# Exploring an antibody interface on a Leptospira restriction endonuclease

The target, a restriction endonuclease from Leptospira interrogans (possibly one domain of it): MENFGFERLLKNLFIKLGSRETKIVPRSKDKGSDLIVEFYIFDIVPVQISVQAKHWNESNPVKREEIEQLKTGIESDGTNYGLFITSGIYTQEAMDYVEQLYTEGIIIHLIDGLQLSSLLFKESVFDLT

The starting antibody Fv: VH: EVQLVQSGAEVKKPGESLKISCKGSGYTFTNYTMHWVRQAPGQRLEWMGSISTNKGVPAYNQKFKDRFVFSLDTSVSTAYLQISSLKAEDTAVYYCARGRLTTMEYWGQGTTVTVSS VL: DIQMTQSPSSVSASVGDRVTITCSASQGIDDDLNWYQQKPGKAPKLLIYHADRLQSGVPSRFSGSGSGTDFTLTISSLQPEDFATYYCQYDGFKSSTFGGGTKLEIK

Folding the sequences together gives this model.
Amino acid sequence: MENFGFERLLKNLFIKLGSRETKIVPRSKDKGSDLIVEFYIFDIVPVQISVQAKHWNESNPVKREEIEQLKTGIESDGTNYGLFITSGIYTQEAMDYVEQLYTEGIIIHLIDGLQLSSLLFKESVFDLT
Amino acid sequence: EVQLVQSGAEVKKPGESLKISCKGSGYTFTNYTMHWVRQAPGQRLEWMGSISTNKGVPAYNQKFKDRFVFSLDTSVSTAYLQISSLKAEDTAVYYCARGRLTTMEYWGQGTTVTVSS
Amino acid sequence: DIQMTQSPSSVSASVGDRVTITCSASQGIDDDLNWYQQKPGKAPKLLIYHADRLQSGVPSRFSGSGSGTDFTLTISSLQPEDFATYYCQYDGFKSSTFGGGTKLEIK
């Protein structure tokens, strides 16, 4: 339930998806549970992604303010892209803000709880026990 | 093949400054973070910090937030470590290292800095 | 800040011996632990990353184990070229700490 277990789950997911390296950012360094992930394009070009993760339900949707935090994280981390993951949903304002950021050259992708569940199931990361 | 070649040894007096270079070759310089590591004589390795080579964003170990500046010249695939107001305690070997996200796979040969009166 | 405690500080062993070096973190660091070999006057050489992954070109007599707070480096059959100082490293994102080192002397 807690973000610590959620971050481990996501790390395992990224490893199964083929990340070259995935690091969980220590909580003493920021407010939430964040990861940094590195993948290869064409097995040649490394791409680094700043990840924000919220283990929230649909009654606590991710808002624009959380997306702003990830935007700042991309800049300070020195990564190429942002990825926001929630076990719940996003507000319309958050989704609109991501589209606005794209026109400014800042790329953030959103994963909601349904998409996350599908990825975990397909990759066999979260087998029911 | 990946190589990191550092500038030569330096002998300095307290209060002076210096700038160590680290030239990368055999890879795309802006795709990898550059790290700086220090080792005083007979002491353990100390991670000083890193700099993103695509955005030029430094991250410093808190111990090295003062007097130490990381910079780049991407046109010549070179990272720099500048140390100002040198102290005797800055006597050390300074390494640059390139890695994946954090894992430092390739190291420069080191630059020996001696600060004495 | 994460502290890394390495033991022993030195060890003498004979060619062919099994040598084990330990490293403890002051708090859980998952598998963010690397091992390096350093010979006098040379840059460190990465041996093991992610606690137990052998770096390319490193002999298979080197192995790493552990997770969380307690980690070990094992040399299964010591060779004359293994005389060196060995360091563990916490290798987090924008945060790193090295252990104090273990000097391995070959009798």
């Amino acid at each position: 339930m807690e973000n610590f277990g959620f971050e481990r789950l996501l790390k395992n997911l990224f490893i199964k998806l083929g990340s070259r390296e995935t690091k969980i950012v220590p909580r003493s360094k920021d407010k939430g549970s964040d990861l940094i992930v590195e993948f290869y394009i064409f097995d040649i070009v490394p791409v680094q992604i700043s990840v924000q993760a919220k283990h929230w339900n649909e009654s606590n949707p991710v808002k624009r303010e959380e997306i702003e935090q990830l935007k700042t994280g991309i800049e300070s981390d020195g990564t190429n892209y942002g990825l926001f993951i929630t076990s719940g949903i996003y507000t319309q304002e958050a989704m609109d803000y991501v589209e606005q950021l794209y026109t400014e050259g800042i790329i953030i992708h959103l994963i909601d709880g349904l998409q996350l569940s599908s990825l975990l199931f397909k990759e066999s990361v979260f087998d029911l026990t | 093949e990946v190589q990191l070649v550092q500038s030569g040894a330096e002998v300095k007096k307290p209060g002076e400054s210096l700038k160590i270079s680290c030239k990368g070759s055999g890879y795309t310089f802006t795709n990898y973070t550059m790290h700086w590591v220090r080792q005083a004589p007979g002491q353990r390795l100390e991670w000083m910090g890193s700099i993103s080579t695509n955005k030029g964003v430094p991250a410093y170990n808190q111990k090295f937030k003062d007097r130490f500046v990381f910079s780049l010249d991407t046109s010549v695939s070179t990272a720099y470590l500048q140390i100002s107001s040198l102290k005797a305690e800055d006597t050390a070997v300074y390494y640059c290292a390139r890695g994946r996200l954090t894992t430092m796979e390739y190291w420069g040969q080191g630059t020996t800095v001696t600060v004495s009166s | 800040d994460i502290q890394m405690t390495q033991s022993p500080s030195s060890v003498s062993a004979s060619v062919g011996d099994r040598v084990t070096i330990t490293c403890s973190a002051s708090q859980g660091i998952d598998d963010d632990l690397n091992w390096y070999q350093q010979k006098p006057g040379k840059a460190p050489k990465l041996l093991i990353y992610h606690a137990d992954r052998l770096q390319s070109g490193v002999p298979s007599r080197f192995s790493g184990s552990g997770s969380g707070t307690d980690f070990t480096l094992t040399i299964s059959s010591l060779q004359p070229e293994d005389f060196a100082t060995y360091y563990c490293q916490y290798d987090g994102f924008k945060s790193s700490t090295f252990g104090g080192g273990t000097k391995l002397e070959i009798k």

The site centres on target strands bearing R20, E21, K23, I36, E38, Y40 and Q48. Around them lie helical R8, K11 and E75 to D77, and loop residues including V25, P46 and G78. Antibody residues are marked VH or VL and numbered sequentially along each chain; unmarked residues belong to the target. Every structure and binding effect described here is predicted by computation, not measured.

## Round 1

Q: What happens with G to K at position 99 of VH, plus D to R at position 91 of VL?

A: Computed binding goes down sharply, and the variant cannot be placed reliably. VH G99, in CDR-H3, has no consistent target contact. VL D91, in CDR-L3, sits near the like-charged E21 but holds K23 through a salt bridge and a backbone hydrogen bond. Arginine could repel K23, while lysine could crowd the heavy-chain loop; either may be responsible.

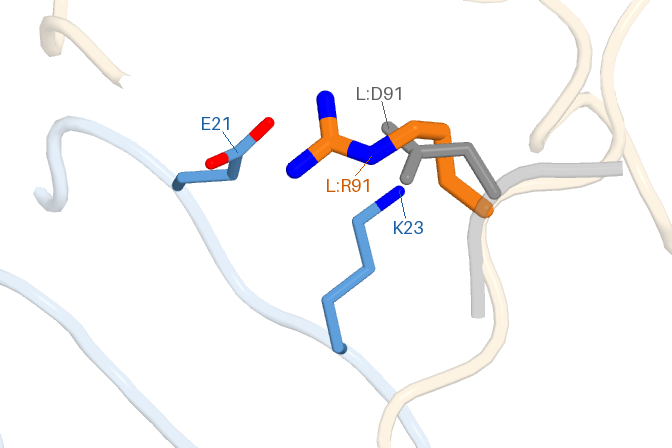
VL D to R at position 91, overlaid on the earlier pose near E21 and K23, with the old side chain gray, the new one orange and target residues blue. These views use one predicted model apiece and draw its polar contacts as dashes; the discussion ignores those that don't recur across predictions.

## Round 2

Q: How does VL fare with Y to F at position 90 and F to D at position 93?

A: It scores far below the current lead, with no dependable binding mode. In CDR-L3, VL Y90 only grazes P26, whereas VL F93 rests against V25, I36 and D77. Aspartate would put a negative charge beside two hydrophobic residues and an acid. That is a plausible cause, although the lost tyrosine hydroxyl may also matter.

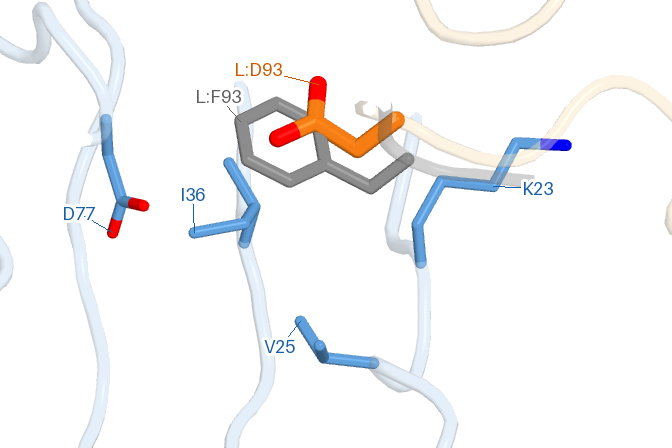
VL F to D at position 93, overlaid on the earlier pose with K23, V25, I36 and D77.

## Round 3

Q: What does D to K at position 30 of VL do?

A: The substitution is predicted to be strongly deleterious. VL D30, in CDR-L1, forms salt bridges with R8 and K11, and the lysine variant has no trustworthy pose. Losing the acid removes both pairings, and a positive charge probably adds repulsion.

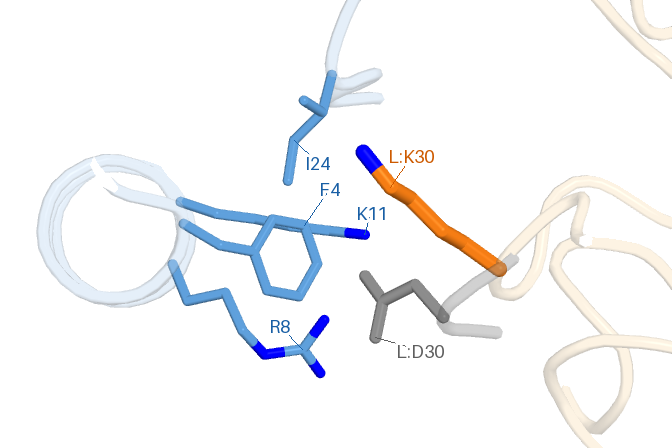
VL D to K at position 30, with F4, R8, K11 and I24.

## Round 4

Q: What follows from L to R at position 101 of VH?

A: The design ranks far lower, and its placement becomes uncertain. VH L101, in CDR-H3, nestles among E21, K23, I36 and Q48 while making a backbone hydrogen bond to E21. Despite its charged neighbours, this niche seems to suit a compact nonpolar side chain better than a long cation.

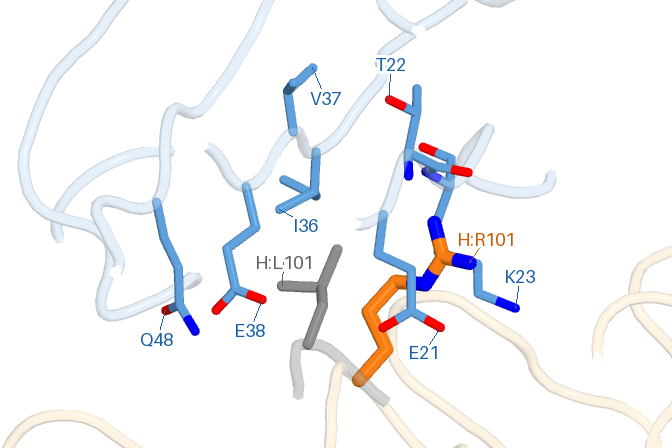
VH L to R at position 101, overlaid on the earlier pose with E21, K23, I36, E38 and Q48.

## Round 5

Q: And T to W at position 102 of VH?

A: Computed binding drops steeply, leaving no credible pose. VH T102 makes a backbone hydrogen bond to E21 and both touches and hydrogen-bonds to K23. Tryptophan lacks the hydroxyl and is probably too bulky to let CDR-H3 lie so close to the strand.

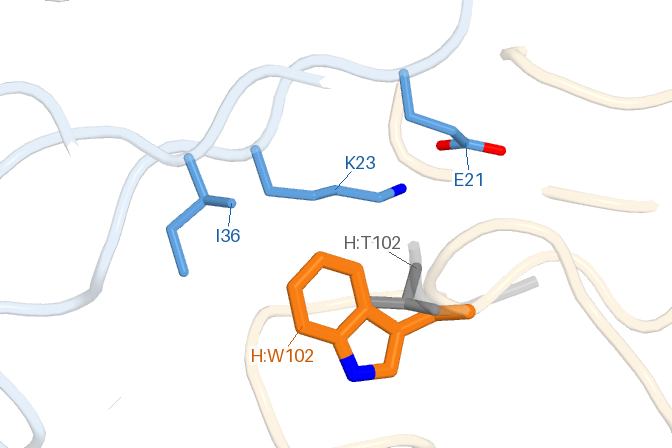
VH T to W at position 102, with E21, K23 and I36.

## Round 6

Q: What comes of D to T at position 30 and K to R at position 94, both in VL?

A: Together they score far below the current lead, and the complex cannot be modelled with confidence. Threonine cannot replace the salt bridges from VL D30 to R8 and K11. VL K94 lies against D77 and hydrogen-bonds to the S76 backbone; arginine keeps its charge but changes its shape. The missing acid would fit round 3, but neither substitution is isolated.

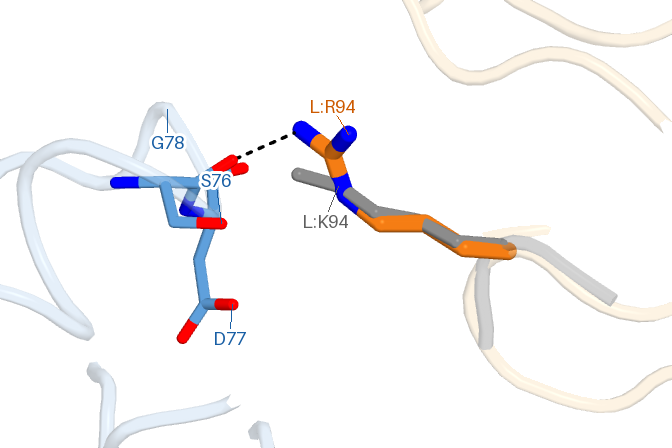
VL K to R at position 94, with S76, D77 and G78.

## Round 7

Q: How does T to Y at position 103 of VH compare?

A: It ranks lower. VH T103 hydrogen-bonds to E21, which tyrosine merely brushes. The backbone hydrogen bonds from VH L101 and VH T102 to E21 also disappear. VH R100 gains contact with Y40, and VL D91 no longer sits near the like-charged E21, but these evidently do not compensate. The larger ring seems to shift CDR-H3 off the strand.

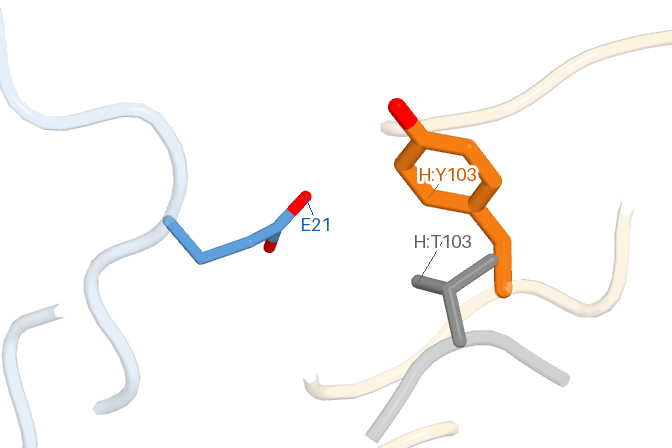
VH T to Y at position 103, beside E21.

## Round 8

Q: What about N to E at position 54 and L to I at position 101, both in VH?

A: The pair is predicted to be highly deleterious, and no reliable pose emerges. VH N54, in CDR-H2, only skims G78 and N80, but glutamate would bring negative charge toward a stretch containing E75 and D77. Isoleucine stays hydrophobic yet branches nearer the backbone, which could spoil leucine's fit. The two effects cannot be separated.

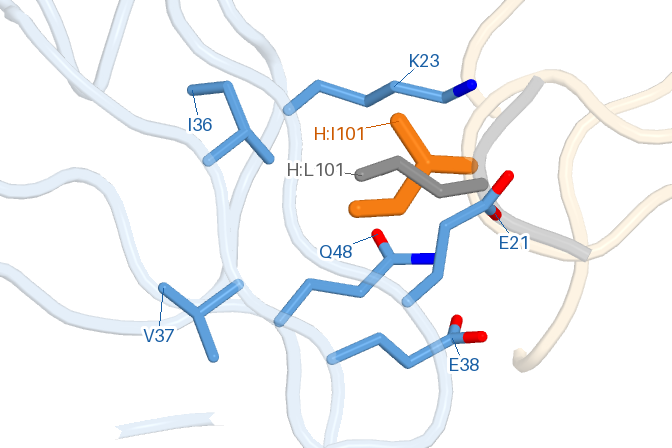
VH L to I at position 101, with E21, K23, I36, E38 and Q48.

## Round 9

Q: What is the effect of F to L at position 93 of VL?

A: Computed binding goes down. Leucine keeps the contacts with V25 and I36 and adds K23, but no longer reaches D77. Neighbouring VL K94 loses its own D77 contact and its hydrogen bond to the S76 backbone. Hydrophobicity alone appears insufficient: the ring's reach may keep CDR-L3 seated.

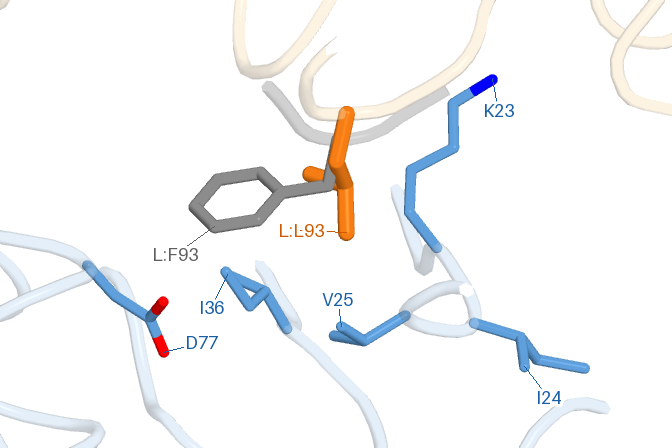
VL F to L at position 93, with K23, V25, I36 and D77.

## Round 10

Q: Where does T to Y at position 33 of VH leave the design?

A: It scores above the current lead, and the substitution is carried forward. In CDR-H1, threonine hardly reaches Q48. Tyrosine lies against it and hydrogen-bonds to the D77 backbone. VH N31 also gains a backbone hydrogen bond to Q48, VH S52 meets G78, and VL K94 forms a salt bridge with D77. The ring appears to fill unused space and settle the surrounding loops.

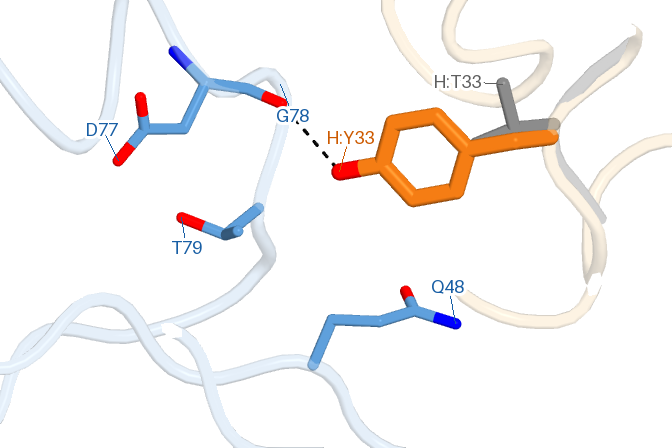
VH T to Y at position 33, with Q48, D77, G78 and T79.

## Round 11

Q: With VH Y33 in place, what does L to K at position 101 of VH do?

A: The variant ranks far lower and has no dependable pose. In the current lead, VH L101 touches E21, I36, V37, E38 and Q48. Two nearby acids might seem inviting for lysine, but, as with arginine, losing leucine's shape and burying a charge probably outweigh any pairing.

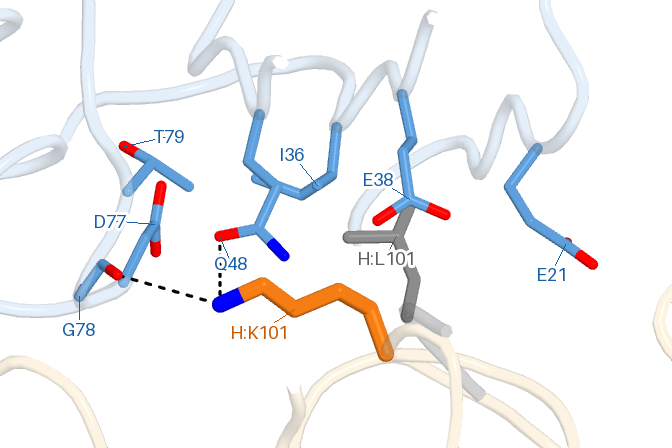
VH L to K at position 101, with E21, I36, E38 and Q48.

## Round 12

Q: What results from K to N at position 55 and R to E at position 100, both in VH?

A: Computed binding goes up, and both substitutions join the current lead. VH R100 faced the like-charged R20. Glutamate forms a salt bridge there, hydrogen-bonds to Y40 and lies against Y40 and E38, although E38 shares its charge. In CDR-H2, VH K55 touched G78 and hydrogen-bonded to the T79 backbone; asparagine bonds to the E75 backbone instead.

VH Y32 gains a hydrogen bond to Y40 and VH S52 one to the G78 backbone, while VH V57 leaves S76 and G78 and VL K94 loses its snug fit against D77. Turning repulsion into attraction is an appealing explanation, but the credit belongs to the pair.

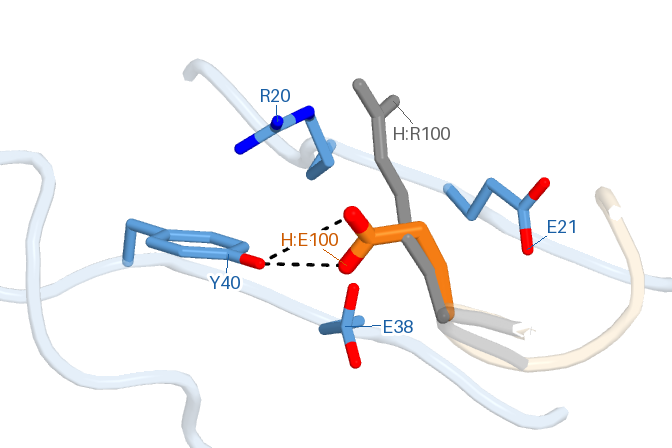
VH R to E at position 100, with R20, E21, E38 and Y40.

## Round 13

Q: How do N to Q at position 55 of VH and F to L at position 93 of VL work together?

A: They score far below the current lead, with no trustworthy placement. Glutamine's extra carbon may misalign the bond from VH N55 to the E75 backbone, and leucine may again fall short of D77. Leucine alone cost less in round 9, but on an earlier lead, so glutamine's share is uncertain.

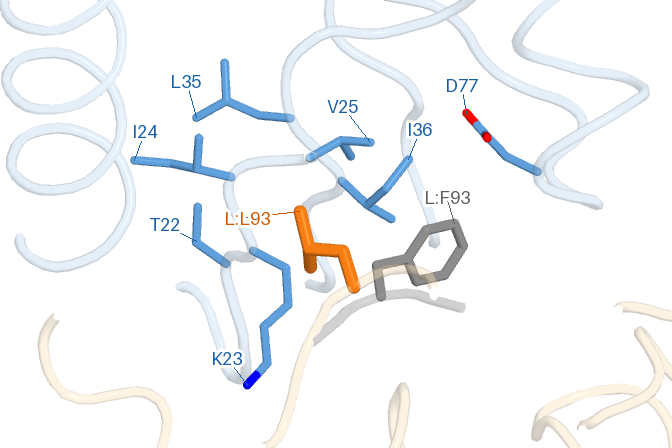
VL F to L at position 93, overlaid on the earlier pose with K23, V25, I36 and D77.

## Round 14

Q: What happens with E to F at position 100 of VH?

A: This is predicted to be deleterious. Phenylalanine leans on R20 and E21 but gives up the salt bridge to R20 and the hydrogen bond to Y40. VH L101 also loses V37, and VH T102 its hydrogen bond to K23. Glutamate's polar pairings seem worth more than the ring's surface, even with E38 nearby.

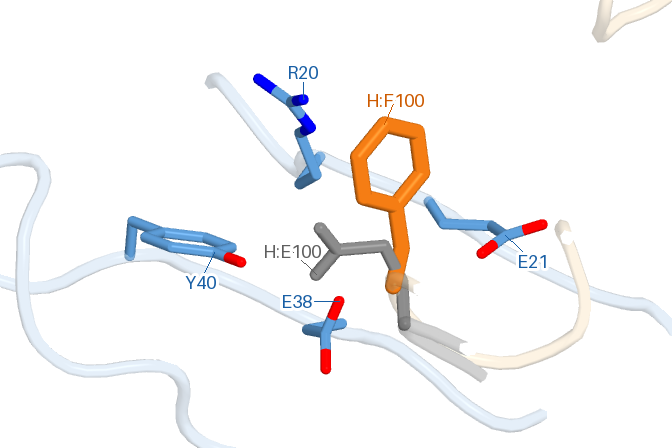
VH E to F at position 100, with R20, E21, E38 and Y40.

## The resulting design

The best design overall comes from round 12 and carries VH Y33, N55 and E100: VH: EVQLVQSGAEVKKPGESLKISCKGSGYTFTNYYMHWVRQAPGQRLEWMGSISTNNGVPAYNQKFKDRFVFSLDTSVSTAYLQISSLKAEDTAVYYCARGELTTMEYWGQGTTVTVSS VL: DIQMTQSPSSVSASVGDRVTITCSASQGIDDDLNWYQQKPGKAPKLLIYHADRLQSGVPSRFSGSGSGTDFTLTISSLQPEDFATYYCQYDGFKSSTFGGGTKLEIK

It ranks far higher than the start in predicted binding, although its modelled interface is only moderately confident.

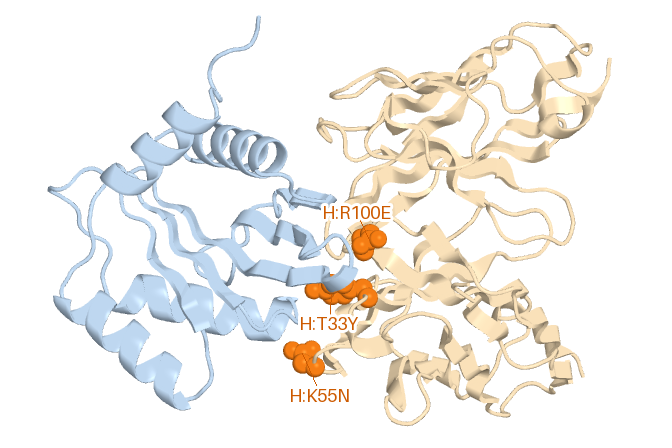
The final complex, with the target pale blue, the binder pale orange and side chains that differ from the start as orange spheres.

## What this target wants

The predictions favor a close-fitting CDR-H3: leucine at VH 101 against I36, and small threonines at VH 102 and 103 bonding along E21 and K23. They favor acids facing the target's bases, with VL D30 at R8 and K11 and VH E100 at R20. VL D31, D32 and D91 follow that pattern around K11 and K23, though none is tested alone.

Aromatic rings are favored where they span neighbouring patches: VH Y33 from Q48 to D77, and VL F93 from V25 and I36 to D77. VH N55 and VL K94 supply hydrogen bonds along E75 and S76, with less certain individual value.

The predictions argue against positive charge at VL 30 or VH 101, bulky rings at VH 102 or 103, a smaller side chain at VL 93, and trading the acid at VH 100 for a nonpolar ring.